User: Which surface of the phosphocarrier protein HPr does this 78-residue minibinder cover?

Target: MNALSSQKDEIVREFPIVNQRGLHARASAKFVQLASGFNATVHVEKDGVKVGGTSIMGLMMLAASPGFSIRVTASGPQASEVIDALEQLVASRFGEEA

Starting binder: GVDEAVDAISKADRASAAVMLENYYDREPGSFAEVTFRAARVARKEGDPEKAMIFLLIIRQLDPEGYERVRERLRALQ

Modelled complex:
């Protein structure tokens, strides 16, 4: 079944939340803006709740903060590019000093 | 002031408006609940209830007492 499963492959990565305020409004807006710039579909999951990666309301409702991770899935023509970019955004604390 | 902030937030797309409202709290927390109420009211009037919900989520996180007052004021208008 490996060949059939690869036809629907998503790239999945876990991003630890490292900025002090987590997925607050400004951070969520940056995430959405970045994800929207790629030809790819992004979802974000925490504690079994999955939201669209371009939904600012959804991202904020996850309430992700330091000590938690989010699971990010990307699919589509630019899945590798968007997930790499999002990983860097999160790892860099959304450009926040804390 | 309040009038200018509500106007700018109301004209912005959902993501920009959310950032503007959060930035407003950082600068002017004393009038934050009023700006939130008026911006949410405008969003509802313009047929964008999701935008209004985004504003309610922001105030719920930053000022839970203000959130309850804003929520009640919005309910009273229905």
């Amino acid at each position: 079944m490996n060949a059939l499963s690869s036809q629907k492959d998503e790239i999945v990565r876990e991003f630890p939340i490292v900025n002090q305020r987590g997925l607050h409004a400004r951070a969520s807006a940056k995430f959405v803006q970045l994800a929207s710039g790629f030809n790819a579909t992004v979802h974000v999951e925490k504690d079994g709740v999955k939201v669209g990666g371009t939904s600012i309301m959804g991202l904020m409702m996850l309430a992700a903060s330091p000590g938690f991770s989010i699971r990010v899935t990307a699919s589509g023509p630019q899945a590798s590019e968007v997930i790499d970019a999002l990983e860097q955004l999160v790892a860099s604390r959304f450009g926040e000093e804390a | 002031g309040v009038d200018e902030a509500v106007d700018a937030i109301s004209k912005a797309d959902r993501a920009s408006a959310a950032v503007m409202l959060e930035n407003y709290y950082d600068r002017e927390p004393g009038s934050f609940a009023e700006v939130t109420f008026r911006a949410a009211r405008v969003a509802r009037k313009e047929g964008d209830p999701e935008k209004a919900m985004i504003f309610l989520l922001i105030i719920r996180q930053l000022d839970p007492e203000g959130y309850e007052r804003v929520r009640e004021r919005l309910r009273a208008l229905q």

Expert: It covers two neighbouring patches. Binder helix 2 meets a positively charged patch formed by target Arg21, His24, Ala25 and Arg26, while helix 4 lies against hydrophobic target Ile56, Met57 and Met60. All structures and binding effects here are computed, not measured. Each step changes the parent, the best design so far.

User: Does the binder bind HPr better with E22W?

Expert: No, predicted binding is far worse. Binder Glu22 forms salt bridges with target Arg21 and Arg26, and hydrogen bonds with His24 and the backbone of Ala25 and Arg26. Tryptophan yields no reliable placement, probably because a bulky, neutral ring cannot replace that network.

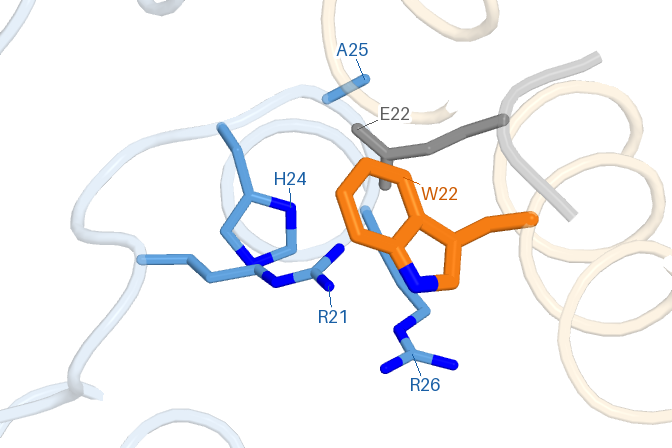
E22W is shown with the old side chain gray, the new one orange, and target Arg21, His24, Ala25 and Arg26 blue. Dashes in these pictures mark polar contacts in a single prediction; the text follows the consensus of the predictions, so the two can differ.

User: Is binding preserved with E4A and I58V?

Expert: Preserved and greatly improved, in the prediction, so this becomes the parent. Binder position 4 has no stable contact either way. Valine at 58 keeps isoleucine's contact with target Met60 but leaves Ala25. These contacts don't explain the gain, and neither change can be credited alone.

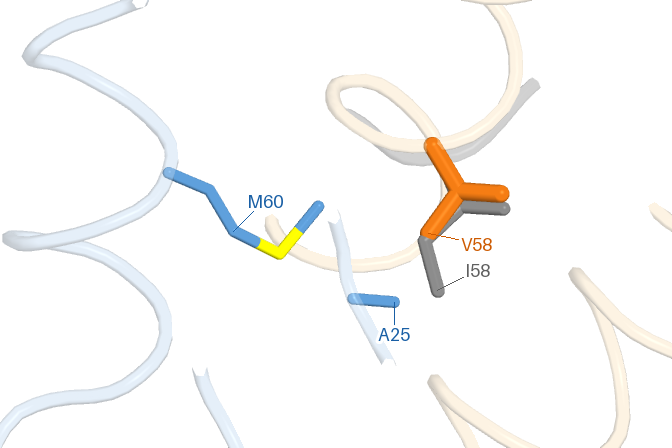
I58V is shown beside target Ala25 and Met60.

User: Does combining V19M, E50D and L57A gain or lose affinity?

Expert: It loses predicted affinity. Binder Met19 reaches beyond target Arg26 to Ala29 and Lys30, but binder positions 50 and 53 let go of target Met57, and position 57 trades target Met61 for Met57. Shorter side chains on helix 4 may cost more than the added reach provides.

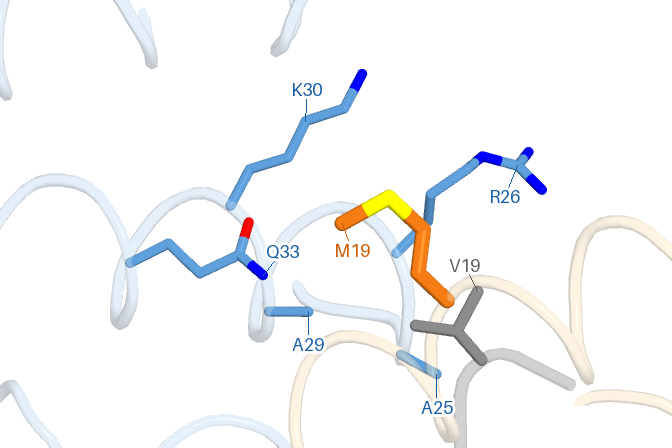
V19M is shown with target Arg26, Ala29 and Lys30.

User: Does E22Y improve binding?

Expert: No, modelled binding is far worse. No dependable pose emerges, which suggests that tyrosine, like tryptophan, cannot supply glutamate's bonds around target His24 and Arg26.

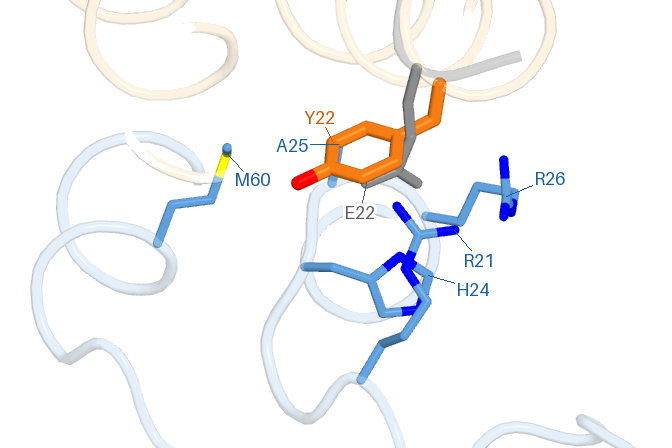
E22Y is overlaid on the parent's pose near target His24 and Arg26.

User: Does binding hold up with M53R and Q61D?

Expert: No, it's predicted to weaken, and the binder sits differently. Binder Gln61 touches target His24 and hydrogen-bonds to Arg21's backbone; aspartate instead salt-bridges Arg21 and bonds to Ala25's backbone. Binder Arg53, however, loses methionine's packing against target Met57, which may offset the new bridge.

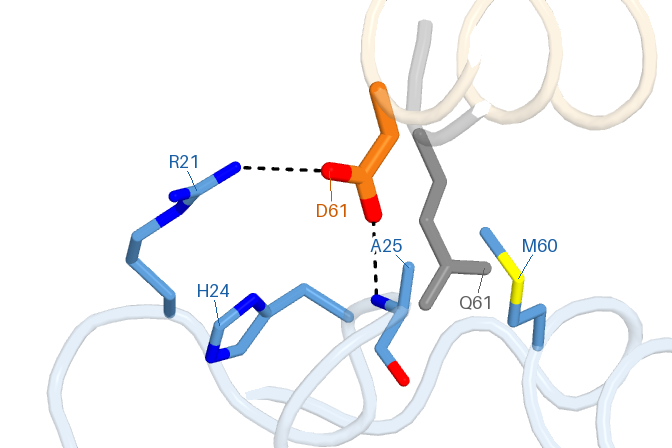
Q61D is shown in the variant's pose with target Arg21, His24, Ala25 and Met60.

User: Do S16A and D26K raise or lower affinity?

Expert: They lower predicted affinity sharply, and the pose changes. Binder position 16 makes no lasting contact before or after. Binder Asp26 bridges target Arg21 and Arg26, whereas lysine holds neither, plausibly because like charges repel.

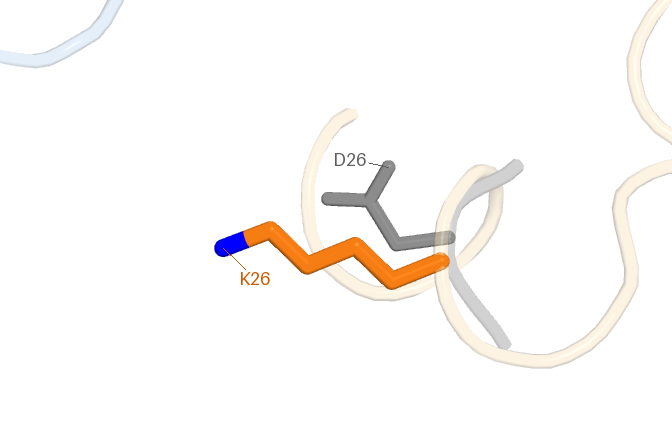
D26K is shown in the variant's pose, with no target residue near enough to draw.

User: Is binding better with E22D and Q61D?

Expert: No, it's predicted to be far worse, with no trustworthy placement. In the parent, both positions touch target His24. Aspartate at 22 keeps the charge but may be too short for the full network, though its effect isn't isolated.

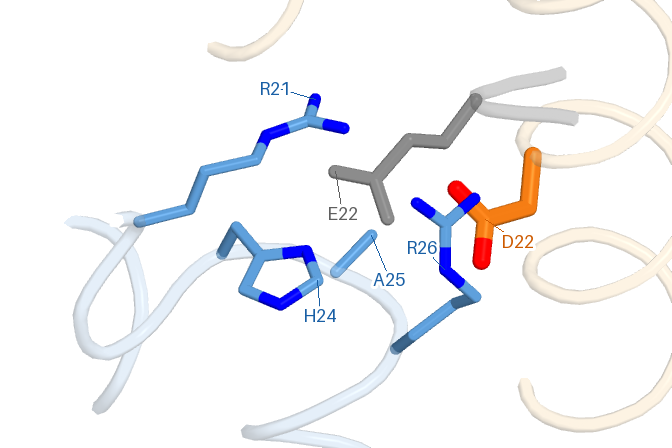
E22D is overlaid on the parent's pose near target Arg21, His24, Ala25 and Arg26.

User: Is binding preserved with V19Q and I54V?

Expert: No, computed binding is greatly reduced. Binder Val19 rests against target Arg26, and binder Ile54 against target Met57. The variant cannot be placed with confidence, perhaps because both helices give up hydrophobic surface.

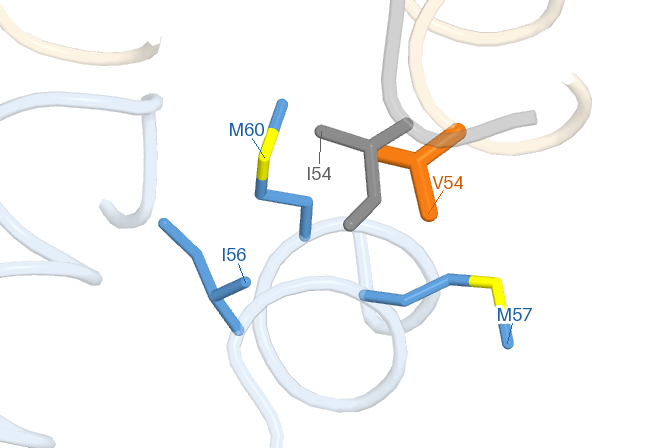
I54V is overlaid on the parent's pose near target Ile56, Met57 and Met60.

User: Is affinity gained or lost with A15K, E22A and L57R?

Expert: Much is lost, according to the model. In a different pose, binder Ala22 touches target Met57, and glutamate's polar network is gone. Binder Arg57 gives up leucine's packing against target Met60 and Met61, while binder Lys15, like the alanine before it, only grazes HPr.

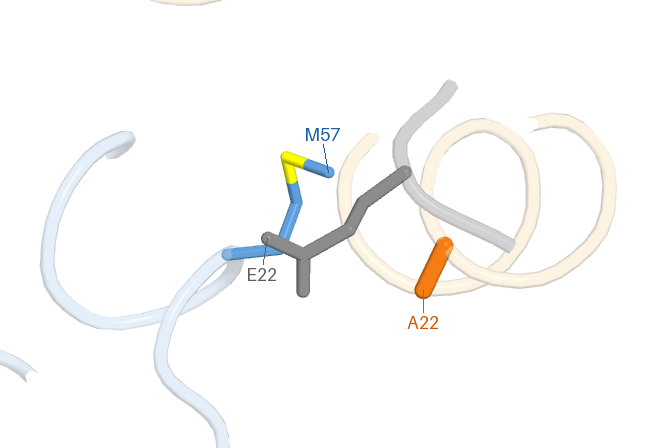
E22A is shown in the variant's pose beside target Met57.

User: Do V19F, N23Q and L57V make binding better?

Expert: No, far worse in the prediction. The parent uses binder Val19 and Asn23 to hold target Arg26, and binder Leu57 to cover target Met60 and Met61. The variant has no reliable pose, so contacts can't identify the damaging change.

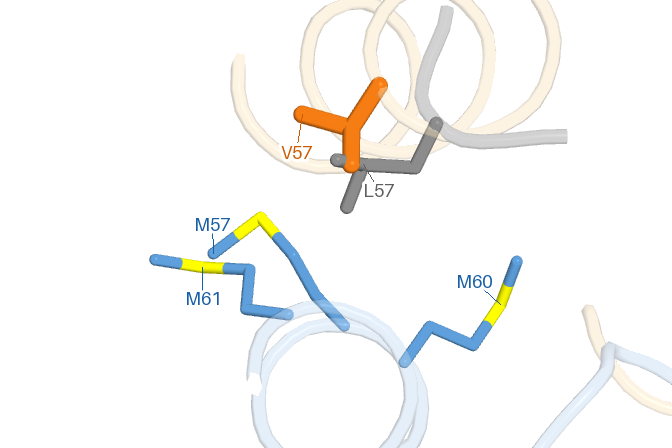
L57V is overlaid on the parent's pose near target Met57, Met60 and Met61.

User: Is binding maintained with E22D, E50D and I54V?

Expert: No, it's expected to fall steeply. Binder Asp22 still bonds to target His24 and Ala25 but misses Arg26. Binder Val54 still touches target Met57, yet binder positions 50 and 53 lose it, and packing against target Met60 and Met61 thins. Each side chain keeps its chemistry but shortens, so reach appears to matter.

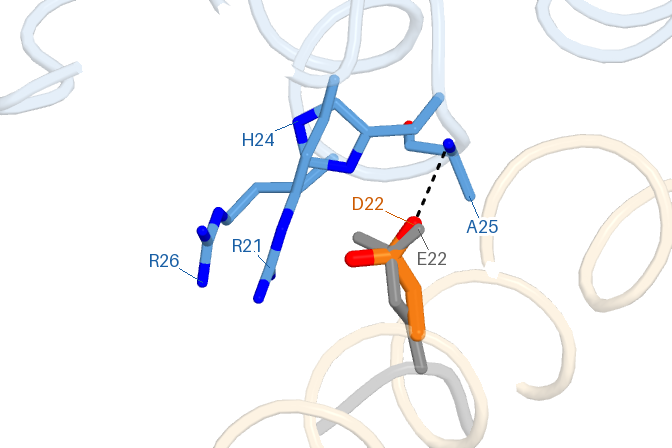
E22D is shown with target Arg21, His24, Ala25 and Arg26.

User: Does the step with A15Q, N23D and A40V gain or lose affinity?

Expert: It gains predicted affinity and becomes the parent. Binder Gln15 rests against target Ile56, which alanine only brushes, and binder Asp23 turns a hydrogen bond with target Arg26 into a salt bridge. Binder position 40 has no stable contact either way. Either new interaction could account for the gain.

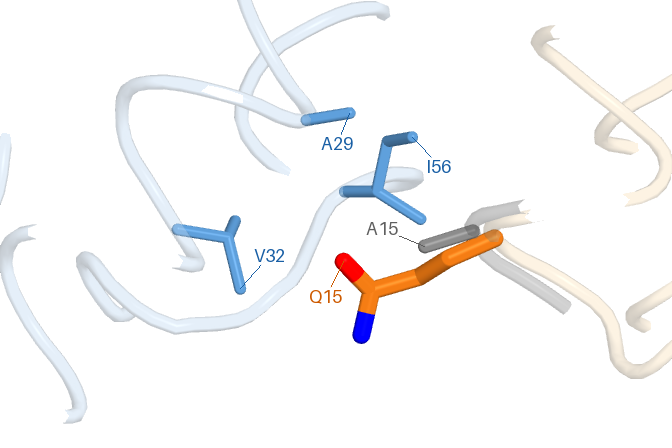
A15Q is shown with target Ala29, Val32 and Ile56.

User: Does this parent bind better with E22Y?

Expert: No, predicted binding is again far worse, without a credible pose. The added acid at binder position 23 apparently cannot stand in for Glu22's bonds to target His24, Ala25 and Arg26.

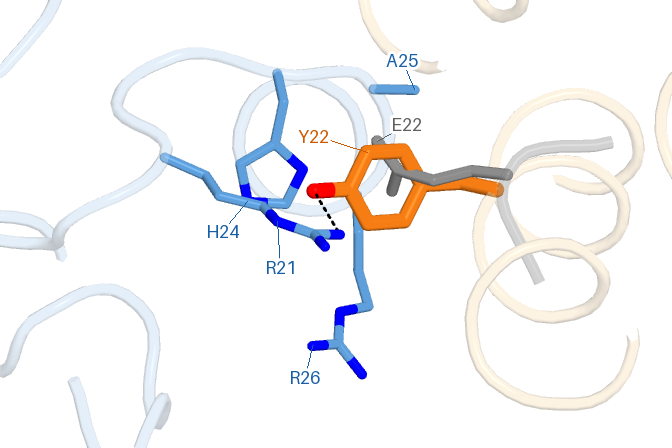
E22Y is shown with target Arg21, His24, Ala25 and Arg26.

User: Is binding preserved with E22V?

Expert: No, modelled binding drops sharply. Valine touches target Arg26 and Ala29 but makes none of glutamate's polar bonds. The binder shifts, its Asp23 losing target Arg26 and its Asp26 losing target Arg21. Excess bulk is therefore unlikely to be the only problem at position 22.

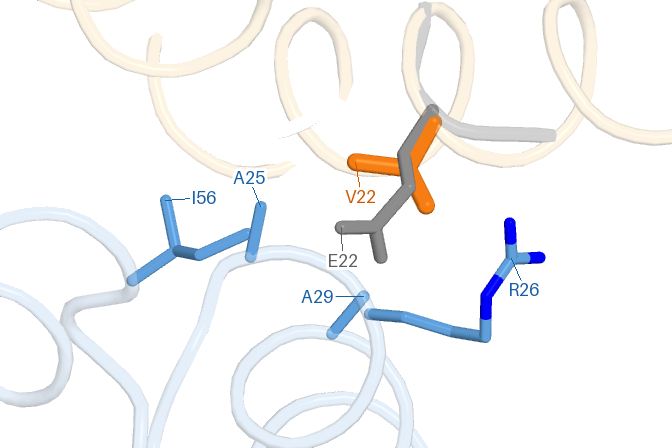
E22V is shown in the variant's pose with target Ala25, Arg26, Ala29 and Ile56.

User: Does Q15Y gain or lose affinity?

Expert: It loses a great deal of predicted affinity. Tyrosine keeps glutamine's contact with target Ile56 and adds a hydrogen bond to target Thr54's backbone, while binder Leu57 picks up target Met57. The contacts don't explain this loss.

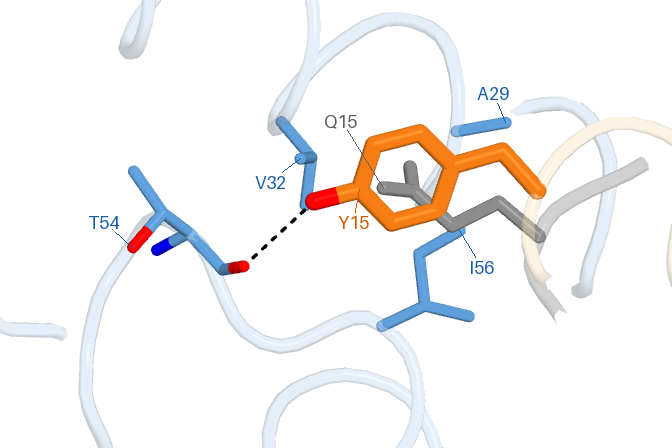
Q15Y is shown with target Ala29, Val32, Thr54 and Ile56.

User: Is binding better with E22Y, D26Q and Q61D?

Expert: No, it's computed to be worse. All three positions leave the charged patch as the binder adopts another pose. Its Tyr22 meets target Met57, its Gln26 has no steady partner, and its Asp61 bonds to target Ser55 and the backbone of Ile56 and Met57. These contacts seem to compensate only partly.

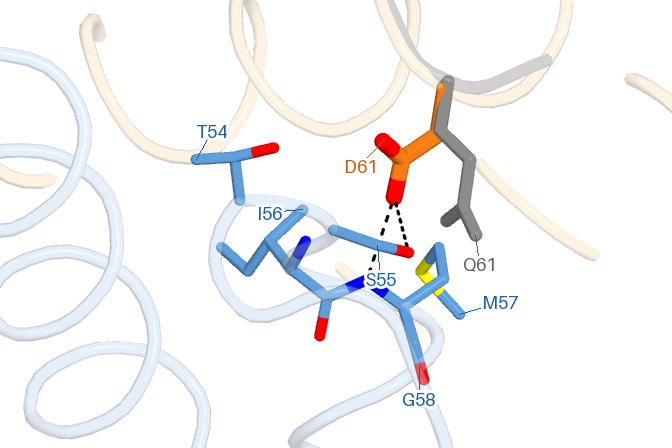
Q61D is shown in the variant's pose with target Ser55, Ile56 and Met57.

User: Is binding retained with V19L, D23S and L57S?

Expert: No, predicted binding is much reduced. Binder Leu19 touches target Ala25 as well as Arg26, but binder Ser23 loses the salt bridge to that arginine. Binder Ser57 only skims target Met61, and binder Glu50 and Met53 release target Met57. Small, polar serines probably serve both patches poorly.

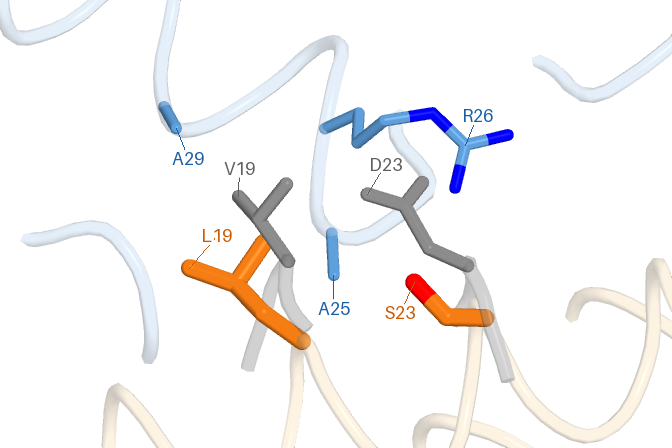
V19L and D23S are shown with target Ala25, Arg26 and Ala29.

User: Does Q15I raise or lower affinity?

Expert: It raises predicted affinity, and this variant becomes the parent. Isoleucine keeps the contact with target Ile56 and adds Ala29, while binder Glu22 regains its salt bridge to target Arg21. A compact, branched hydrocarbon seems to fit between those two nonpolar residues.

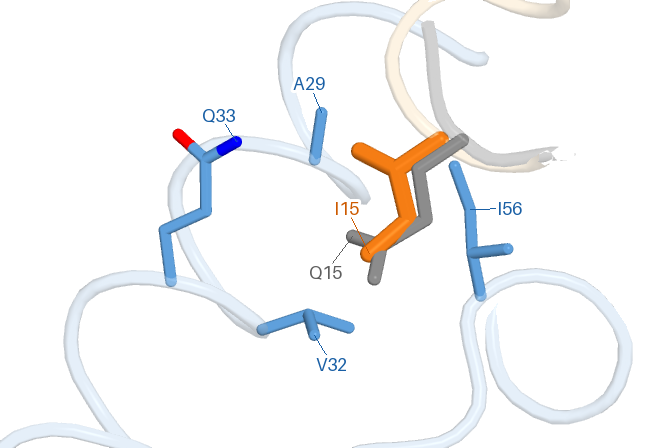
Q15I is shown with target Ala29, Val32, Gln33 and Ile56.

User: Does the binder do better with I15L and Q61Y?

Expert: No, modelled binding is far worse. Binder Leu15 keeps target Ala29 but exchanges Ile56 for Val32 and Gln33. Binder Tyr61 retains the bond to target Arg21's backbone but loses His24. Either loss could be responsible.

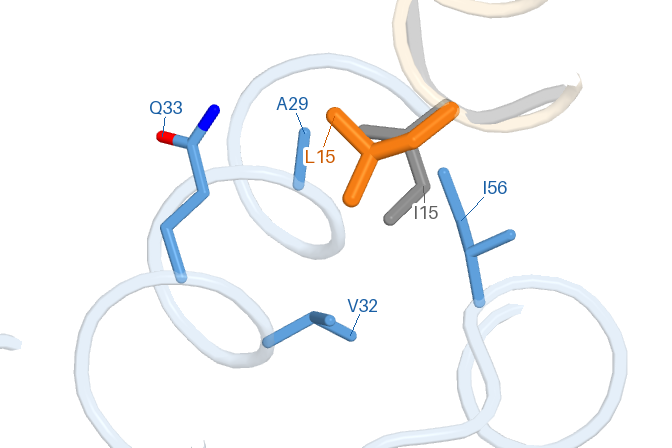
I15L is shown with target Ala29, Val32, Gln33 and Ile56.

User: Which design is best overall?

Expert: The one carrying E4A, A15I, N23D, A40V and I58V. It is predicted to bind far better than the start, with a confidently modelled interface.

Its sequence is: GVDAAVDAISKADRISAAVMLEDYYDREPGSFAEVTFRAVRVARKEGDPEKAMIFLLVIRQLDPEGYERVRERLRALQ

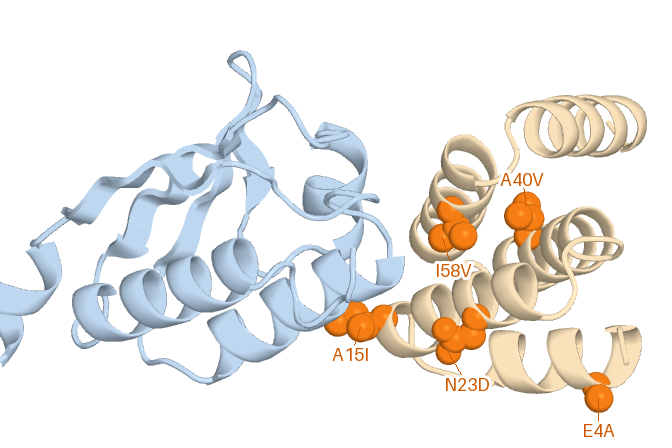
The whole complex shows HPr in pale blue and the binder in pale orange, with side chains that differ from the start as orange spheres.

User: What does this target want from a binder?

Expert: At the charged patch, the predictions favor glutamate at binder position 22 most clearly, probably because it has both the charge and the length to engage target Arg21, His24, Arg26 and the adjacent backbone. They also favor designs with aspartates at 23 and 26 facing the arginines, valine at 19 against target Arg26, and glutamine at 61 beside target His24.

At the hydrophobic patch, they favor isoleucine at binder position 15, spanning target Ala29 and Ile56, with binder Glu50, Met53, Ile54, Leu57 and Val58 covering target Met57, Met60 and Met61. Only positions 15 and 22 are changed singly, so the other preferences are less certain.

The predictions argue against replacing Glu22, putting tyrosine at 15 or a positive charge at 26, shortening positions 50, 54 or 57, and turning arginine toward the target's methionines.